# Changing a nanobody against a quercetin dioxygenase-like cupin

The target is a bacterial protein of the quercetin dioxygenase-like cupin family.

Target sequence: MKRLVLAAASLLPVFAACAQQAPQAQEQQMRIQRNGSQPSQKGPADWFTGSVRIDPLTIAEDPRFGVASVTFEPGARTAWHTHPLGQTLIVTAGLGWTQCEGEAVVEIRPGDVIWCPPGHRHWHGASPGSAMTHIAIQESLNGKMVEWFEHVPDAVYLAGPAEAR

Starting nanobody, numbered sequentially along the chain: EVQLVESGGGLVQPGGSLRLSCAASGFDDILAVMSWVRQAPGKGLEWVSYIILSNDATNYADSVKGRFTISRDNSKNTLYLQMNSLRAEDTASYYCARATFFDLTKPVWGQGTLVTVSS

Backbone model:
Amino acid sequence: MKRLVLAAASLLPVFAACAQQAPQAQEQQMRIQRNGSQPSQKGPADWFTGSVRIDPLTIAEDPRFGVASVTFEPGARTAWHTHPLGQTLIVTAGLGWTQCEGEAVVEIRPGDVIWCPPGHRHWHGASPGSAMTHIAIQESLNGKMVEWFEHVPDAVYLAGPAEAR
Amino acid sequence: EVQLVESGGGLVQPGGSLRLSCAASGFDDILAVMSWVRQAPGKGLEWVSYIILSNDATNYADSVKGRFTISRDNSKNTLYLQMNSLRAEDTASYYCARATFFDLTKPVWGQGTLVTVSS
Repeated sequence: MKRLVLAAASLLPVFAACAQQAPQAQEQQMRIQRNGSQPSQKGPADWFTGSVRIDPLTIAEDPRFGVASVTFEPGARTAWHTHPLGQTLIVTAGLGWTQCEGEAVVEIRPGDVIWCPPGHRHWHGASPGSAMTHIAIQESLNGKMVEWFEHVPDAVYLAGPAEAR
Repeated sequence: EVQLVESGGGLVQPGGSLRLSCAASGFDDILAVMSWVRQAPGKGLEWVSYIILSNDATNYADSVKGRFTISRDNSKNTLYLQMNSLRAEDTASYYCARATFFDLTKPVWGQGTLVTVSS
């Protein structure tokens, strides 16, 4: 009984209870997360091809959305994935490639803002010759922000945008 | 393989203090949330506190706020719950749980440690 209950239990009620109860204004203050104060994480091989570094940027106590700076070495990219509430990417450095399933690969550059609609399979990463960094912002739906699928094979990735050829 | 092992429970008098520990193994990322959840005898699960590992943000249930403190030791991969000013209603099995920040529906649970607050 106890083991079965715990195995099925979700942490969503913990966060929903806390996230729904806004803290009193007097108990919250502006917070600054200093650059370099938090360790970077290597992008898991299950989610990425090539070398990727993830720098978390979420400093609020509300777990309803995630923000990270993600740096891709040349040739590195995500697996195909979806976001239940969509994803915003903001390119901050380098030269990136992205594709929504069924559409052409497109090039993305610093200053570009990319909206990936809810439920659409897509991938993003660096170009083959240059690294790329973007900020990623995604909201949570019922405790879930992303669903991962298969890796993007080299043949699909290297098709590239038309102007890159 | 990932595992969470709680310790530090025991019998304590009202007004006393205990420190619970949760040793984590098999985890190597910081994109996670860790939590303490308790179950009083004959009751359902009640969340106690959580910490977001990427930024150390914490929060507490109203019933423990000001008395309990969640913390962690990065070098030992250990989560703590410092419980002060204990009351009879704090009597429960205390569980440590961990989920990725991106999917809170699939936590890993520890085995629990019993805290009894009694005269």

All structures and binding effects described here are predicted by computation, and none has been measured in a laboratory.

## P107K

P107K scores far below the starting design. The binder's P107, in CDR3, rests against target L11, and with lysine there the complex has no reliable predicted arrangement. A charged, flexible side chain may be a poor substitute for a compact ring beside leucine.

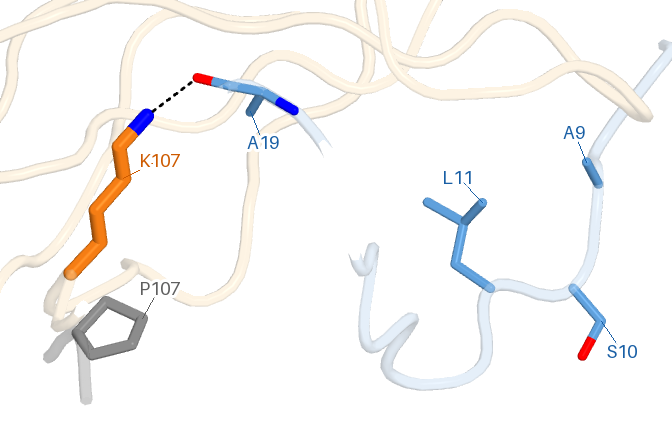
P107K near target A9, S10, L11 and A19, with the old side chain gray, the new one orange and target residues blue. Here and below, any dashes link polar atoms that lie close in one sampled model; some don't hold up in repeat predictions, and the text doesn't count them.

## P107Y

P107Y also falls far below the start, which remains the running best. Tyrosine could in principle cover target L11, yet the binder's placement again becomes uncertain. Since a charged and an aromatic replacement both fare badly, proline's small size or its restraint on the backbone may be what matters.

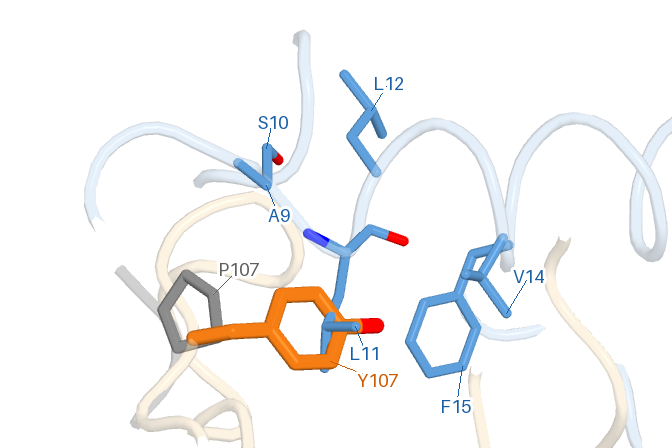
P107Y overlaid on the earlier pose, near target L11, L12, V14 and F15.

## T58L+R98P

With T58L+R98P, the variant scores far below the running best. The binder's T58 in CDR2 only grazes target E61, and its R98 in CDR3 makes no consistent contact, so lost contacts do little to explain why no dependable pose emerges. Proline might distort the base of CDR3, but the two changes are not tested apart.

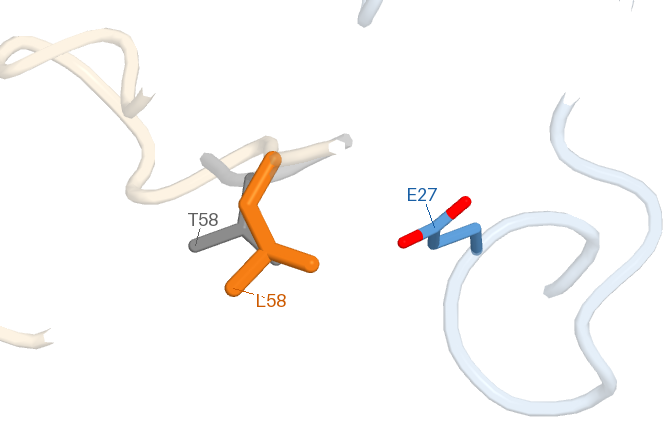
T58L shown with target E27.

## L31F+Y50F+F102V

L31F+Y50F+F102V lands far below the running best, with no trustworthy pose. All three original binder residues sit in the interface. L31 in CDR1 lies against target Q41, I54 and P56, while Y50 in CDR2 touches target C18 and hydrogen-bonds to the backbone of E61. F102 in CDR3 contacts target W47 and M145.

The changes add bulk at 31, remove a hydroxyl at 50 and shrink the side chain at 102. Any of these could be responsible.

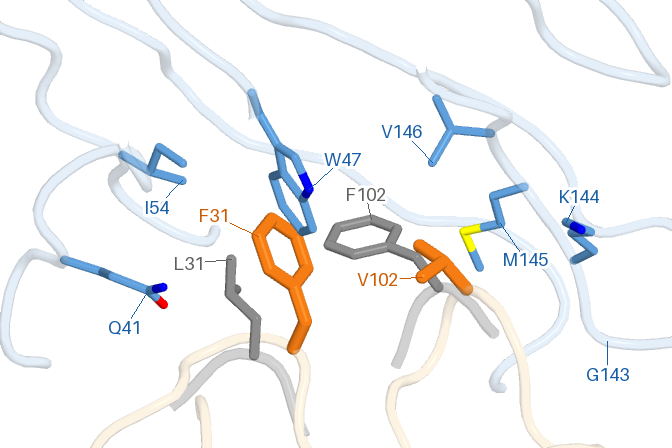
F102V and L31F overlaid on the earlier pose, near target Q41, W47, I54 and M145.

## I30Y+L31T

The CDR1 pair I30Y+L31T scores far below the running best. Before the changes, binder I30 meets target P39, L31 covers target I54 and P56, and both form backbone hydrogen bonds to target Q41. Afterwards the binder cannot be placed with confidence. Tyrosine may crowd the site, or the smaller, more polar threonine may cover it poorly.

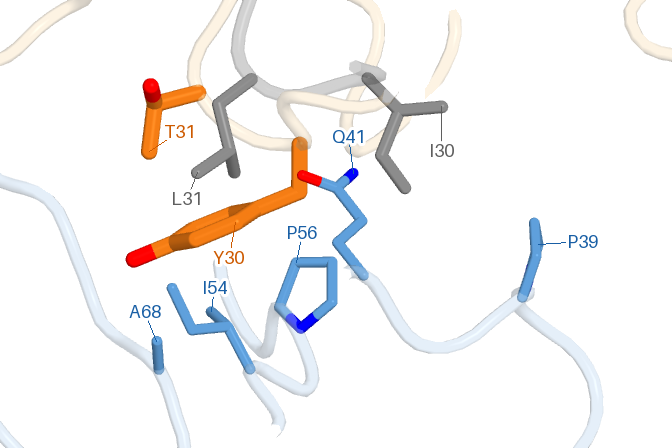
I30Y and L31T with target P39, Q41, I54 and P56.

## Y50K+F102W

Y50K+F102W scores above the starting design and becomes the running best. Binder K50 gives up tyrosine's contacts with target C18 and E61 for a salt bridge with target D62. Binder W102 keeps the contacts with target W47 and M145, including the backbone hydrogen bond to M145, and also reaches G66, A68 and Q138. Elsewhere, binder I30 loses its hydrogen bond to target Q41.

Pairing opposite charges and filling more space with a larger ring are both plausible gains, though this variant cannot divide the credit.

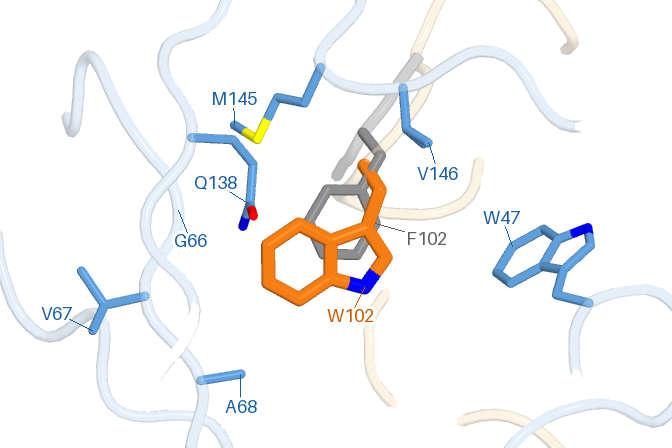
F102W among target W47, G66, A68, Q138 and M145.

## T100H

Adding T100H gives a variant that scores above the running best and replaces it. Both threonine and histidine at this CDR3 position touch target W47, but the pose shifts. Binder W102 trades target G66 and A68 for I54 and W148, and binder I30 gains target P56. The predicted benefit may come from this reseating, which brings W102 against larger nonpolar side chains.

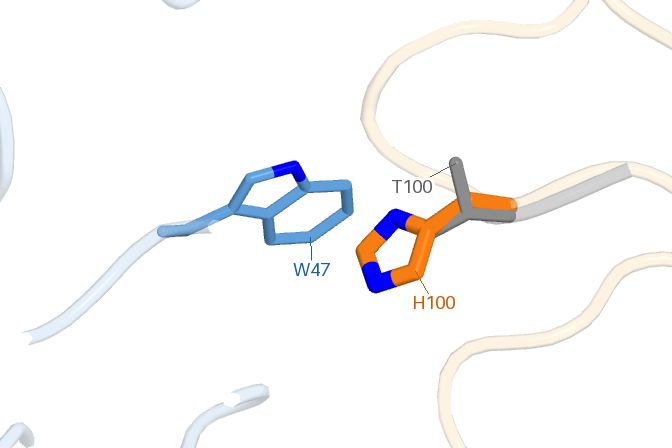
T100H beside target W47.

## N55H+L104K+T105I

N55H+L104K+T105I comes in far below the running best and yields no reliable complex. Binder N55 in CDR2 had touched target I59 and made hydrogen bonds involving R31 and T58. In CDR3, L104 had a backbone hydrogen bond to target G143, and T105 lightly brushed target N142 through K144. A new lysine near the target's K144 could be repelled, but the cause is unresolved.

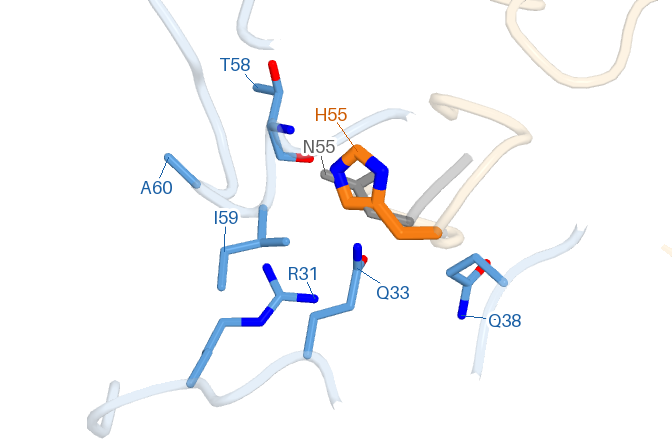
N55H overlaid on the earlier pose, near target R31, Q38, T58 and I59.

## D29H+S54F+N55S

The variant D29H+S54F+N55S scores above the running best, and all three changes are carried forward. In CDR2, binder F54 spans target P56 and T58, where serine reached only P56. Binder S55 gives up asparagine's hydrogen bonds and keeps only faint contacts, and H29 in CDR1 loosens its contact with target Q41. Binder I30 also loses target P56, and L31 loses Q41 and I54.

The phenyl ring's broader coverage is a tempting explanation, but none of the changes is isolated. A design can evidently improve while shedding hydrogen bonds.

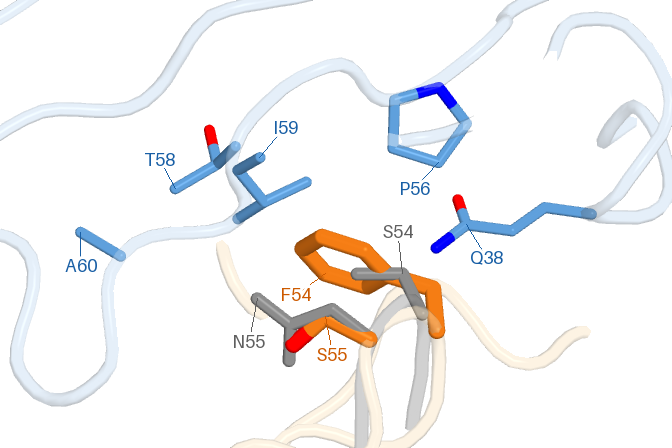
N55S and S54F with target Q38, P56, T58 and I59.

## I30V

I30V scores about level with the running best, which keeps isoleucine. Binder I30 is by now hydrogen-bonded to target Q41 again, and valine preserves that backbone bond while losing the contact with target P39. That contact therefore seems to contribute little.

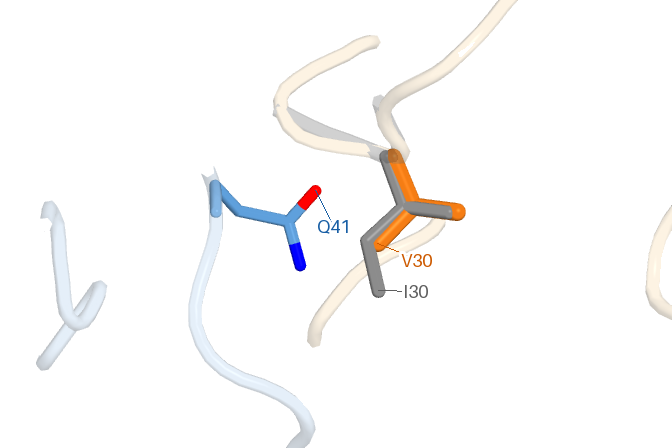
I30V beside target Q41, with the old binder overlaid on the new pose.

## S55K+T58S+L104E

S55K+T58S+L104E scores below the running best. Binder K55 touches target I59 and hydrogen-bonds to the backbone of I59 and A60, but it brings a positive charge close to target R31. Binder S58 loses a faint contact with target E61, while E104 retains leucine's contacts with target G143.

Elsewhere, binder K106 gains a salt bridge with target E147, but binder D103 approaches that same acid. The bridge from binder K50 to target D62 disappears, as does binder F101's contact with target G66. These losses and repulsions may outweigh the new bonds.

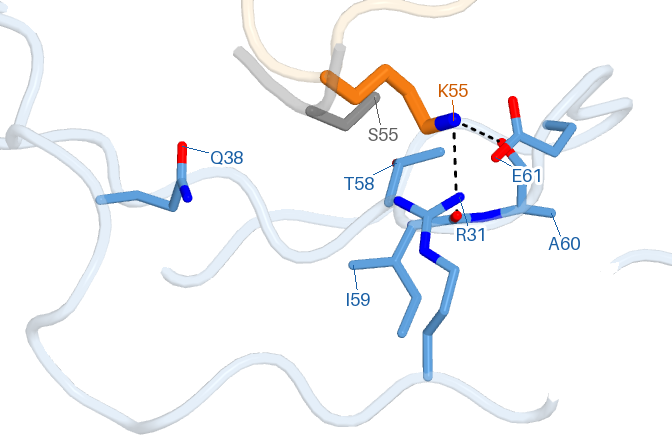
S55K with target R31, T58, I59 and A60.

## K50P

On its own, K50P drops the design far below the running best. The salt bridge to target D62 is replaced by a contact with target C18, and binder F101 loses target G66. New contacts from binder W47 to target V14 and from binder D103 to target K144 do not compensate. The result suggests that the charge pair matters, although proline could also disturb the binder's strand.

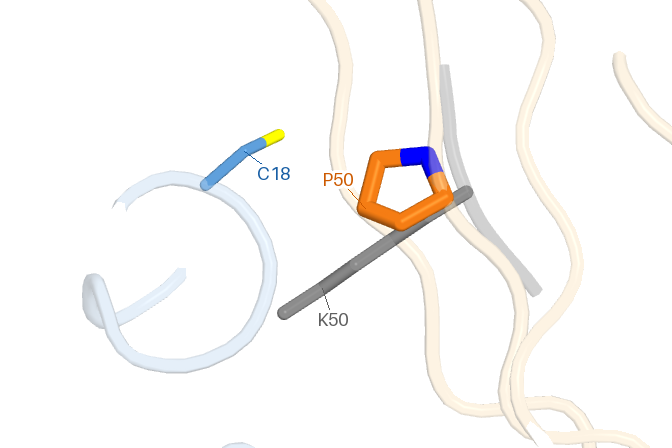
K50P beside target C18, with the old binder overlaid on the new pose.

## F54Y

F54Y scores below the running best. Both rings lie against target P56 and T58, and binder P107 gains a contact with target L12, so the contacts do not explain the drop. One possibility is that the added hydroxyl is partly shielded from water without finding a hydrogen-bond partner.

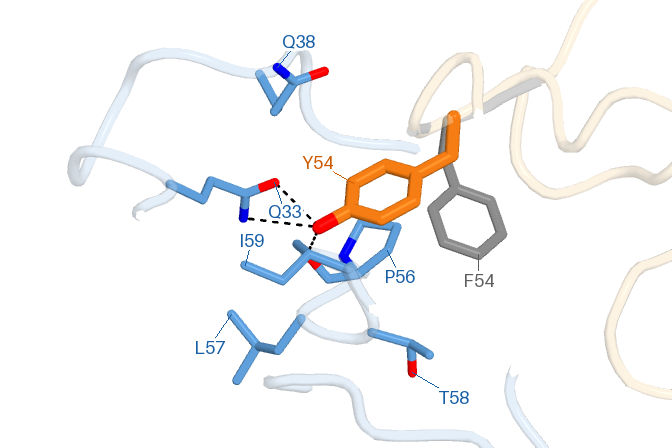
F54Y near target Q33, Q38, P56 and T58, with the old binder overlaid on the new pose.

## H100Y+F101Q+K106R

Together, the CDR3 changes H100Y+F101Q+K106R score far below the running best. Binder Y100 still meets target W47, and R106 adds a salt bridge with target E147 while staying near the like charge of K144. However, binder F101 had contacted target T58, P63, G66 and M145, and glutamine only skims M145.

Binder W102 also loses target I54 and W148, despite some new contacts from CDR1 and CDR2. Weakened aromatic packing is a likely cause, though no single change can be blamed.

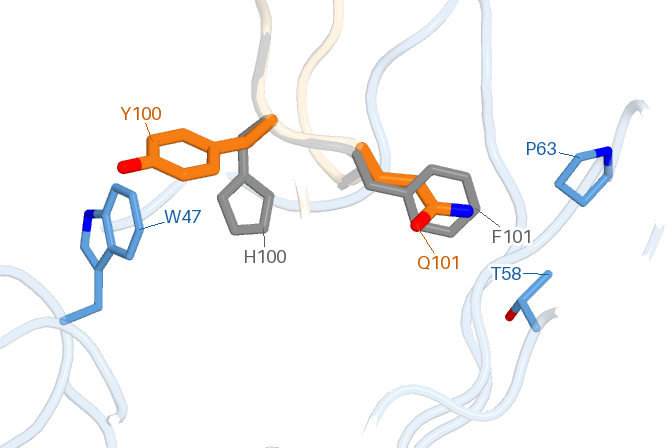
F101Q and H100Y with target W47, T58 and P63, with the old binder overlaid on the new pose.

## L31I+T105I

L31I+T105I ends up below the running best. Binder I31 touches target Q41 and I54 as well as P56, and I105 adds glancing contacts with target L12 and A16 to those with N142 through K144. The extra contacts leave the decline unexplained, and they show that touching more of the target need not improve a design.

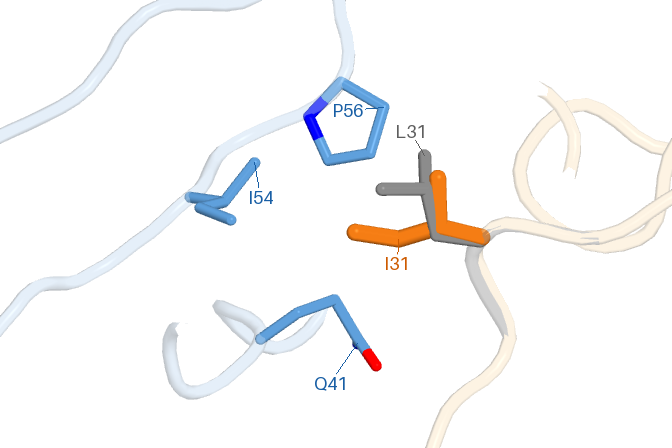
L31I with target Q41, I54 and P56, with the old binder overlaid on the new pose.

## The resulting design

The best design overall carries D29H+Y50K+S54F+N55S+T100H+F102W. It scores far above the start, and its interface is predicted with confidence.

Final sequence: EVQLVESGGGLVQPGGSLRLSCAASGFDHILAVMSWVRQAPGKGLEWVSKIILFSDATNYADSVKGRFTISRDNSKNTLYLQMNSLRAEDTASYYCARAHFWDLTKPVWGQGTLVTVSS

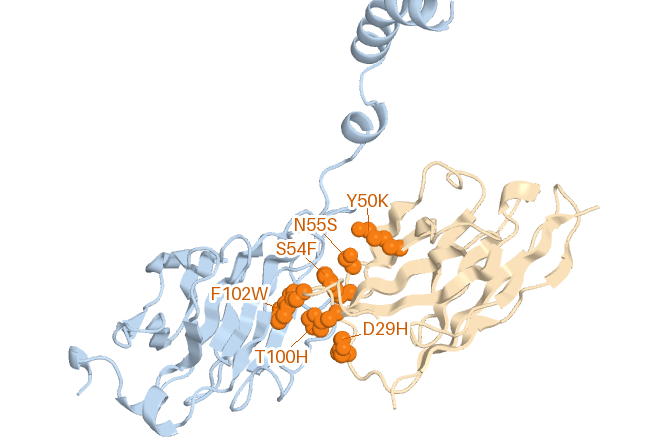
The whole final complex, with the target pale blue, the binder pale orange and side chains that differ from the start as orange spheres.

## What this target wants from a binder

The predictions favor a ring-rich CDR3. Binder H100 meets target W47, F101 covers target T58, P63, G66 and M145, and W102 lies against target W47, I54, M145 and W148. Backbone hydrogen bonds from W102 to target M145 and from L104 to target G143 hold the loop, alongside a salt bridge from binder D103 to target K144.

In CDR2, they favor lysine at 50 to pair with target D62, and phenylalanine at 54 over target P56 and T58. In CDR1, binder position 30 supplies a backbone bond to target Q41 and accepts isoleucine or valine, while the best design retains L31 against target P56.

The clearest things to avoid are proline at binder position 50, tyrosine at 54, and lysine or tyrosine in place of P107. Less certainly, because these changes come only in combinations, the predictions disfavor replacing L31 or L104, shrinking the rings at 101 and 102, and placing a positive charge at 55 beside target R31.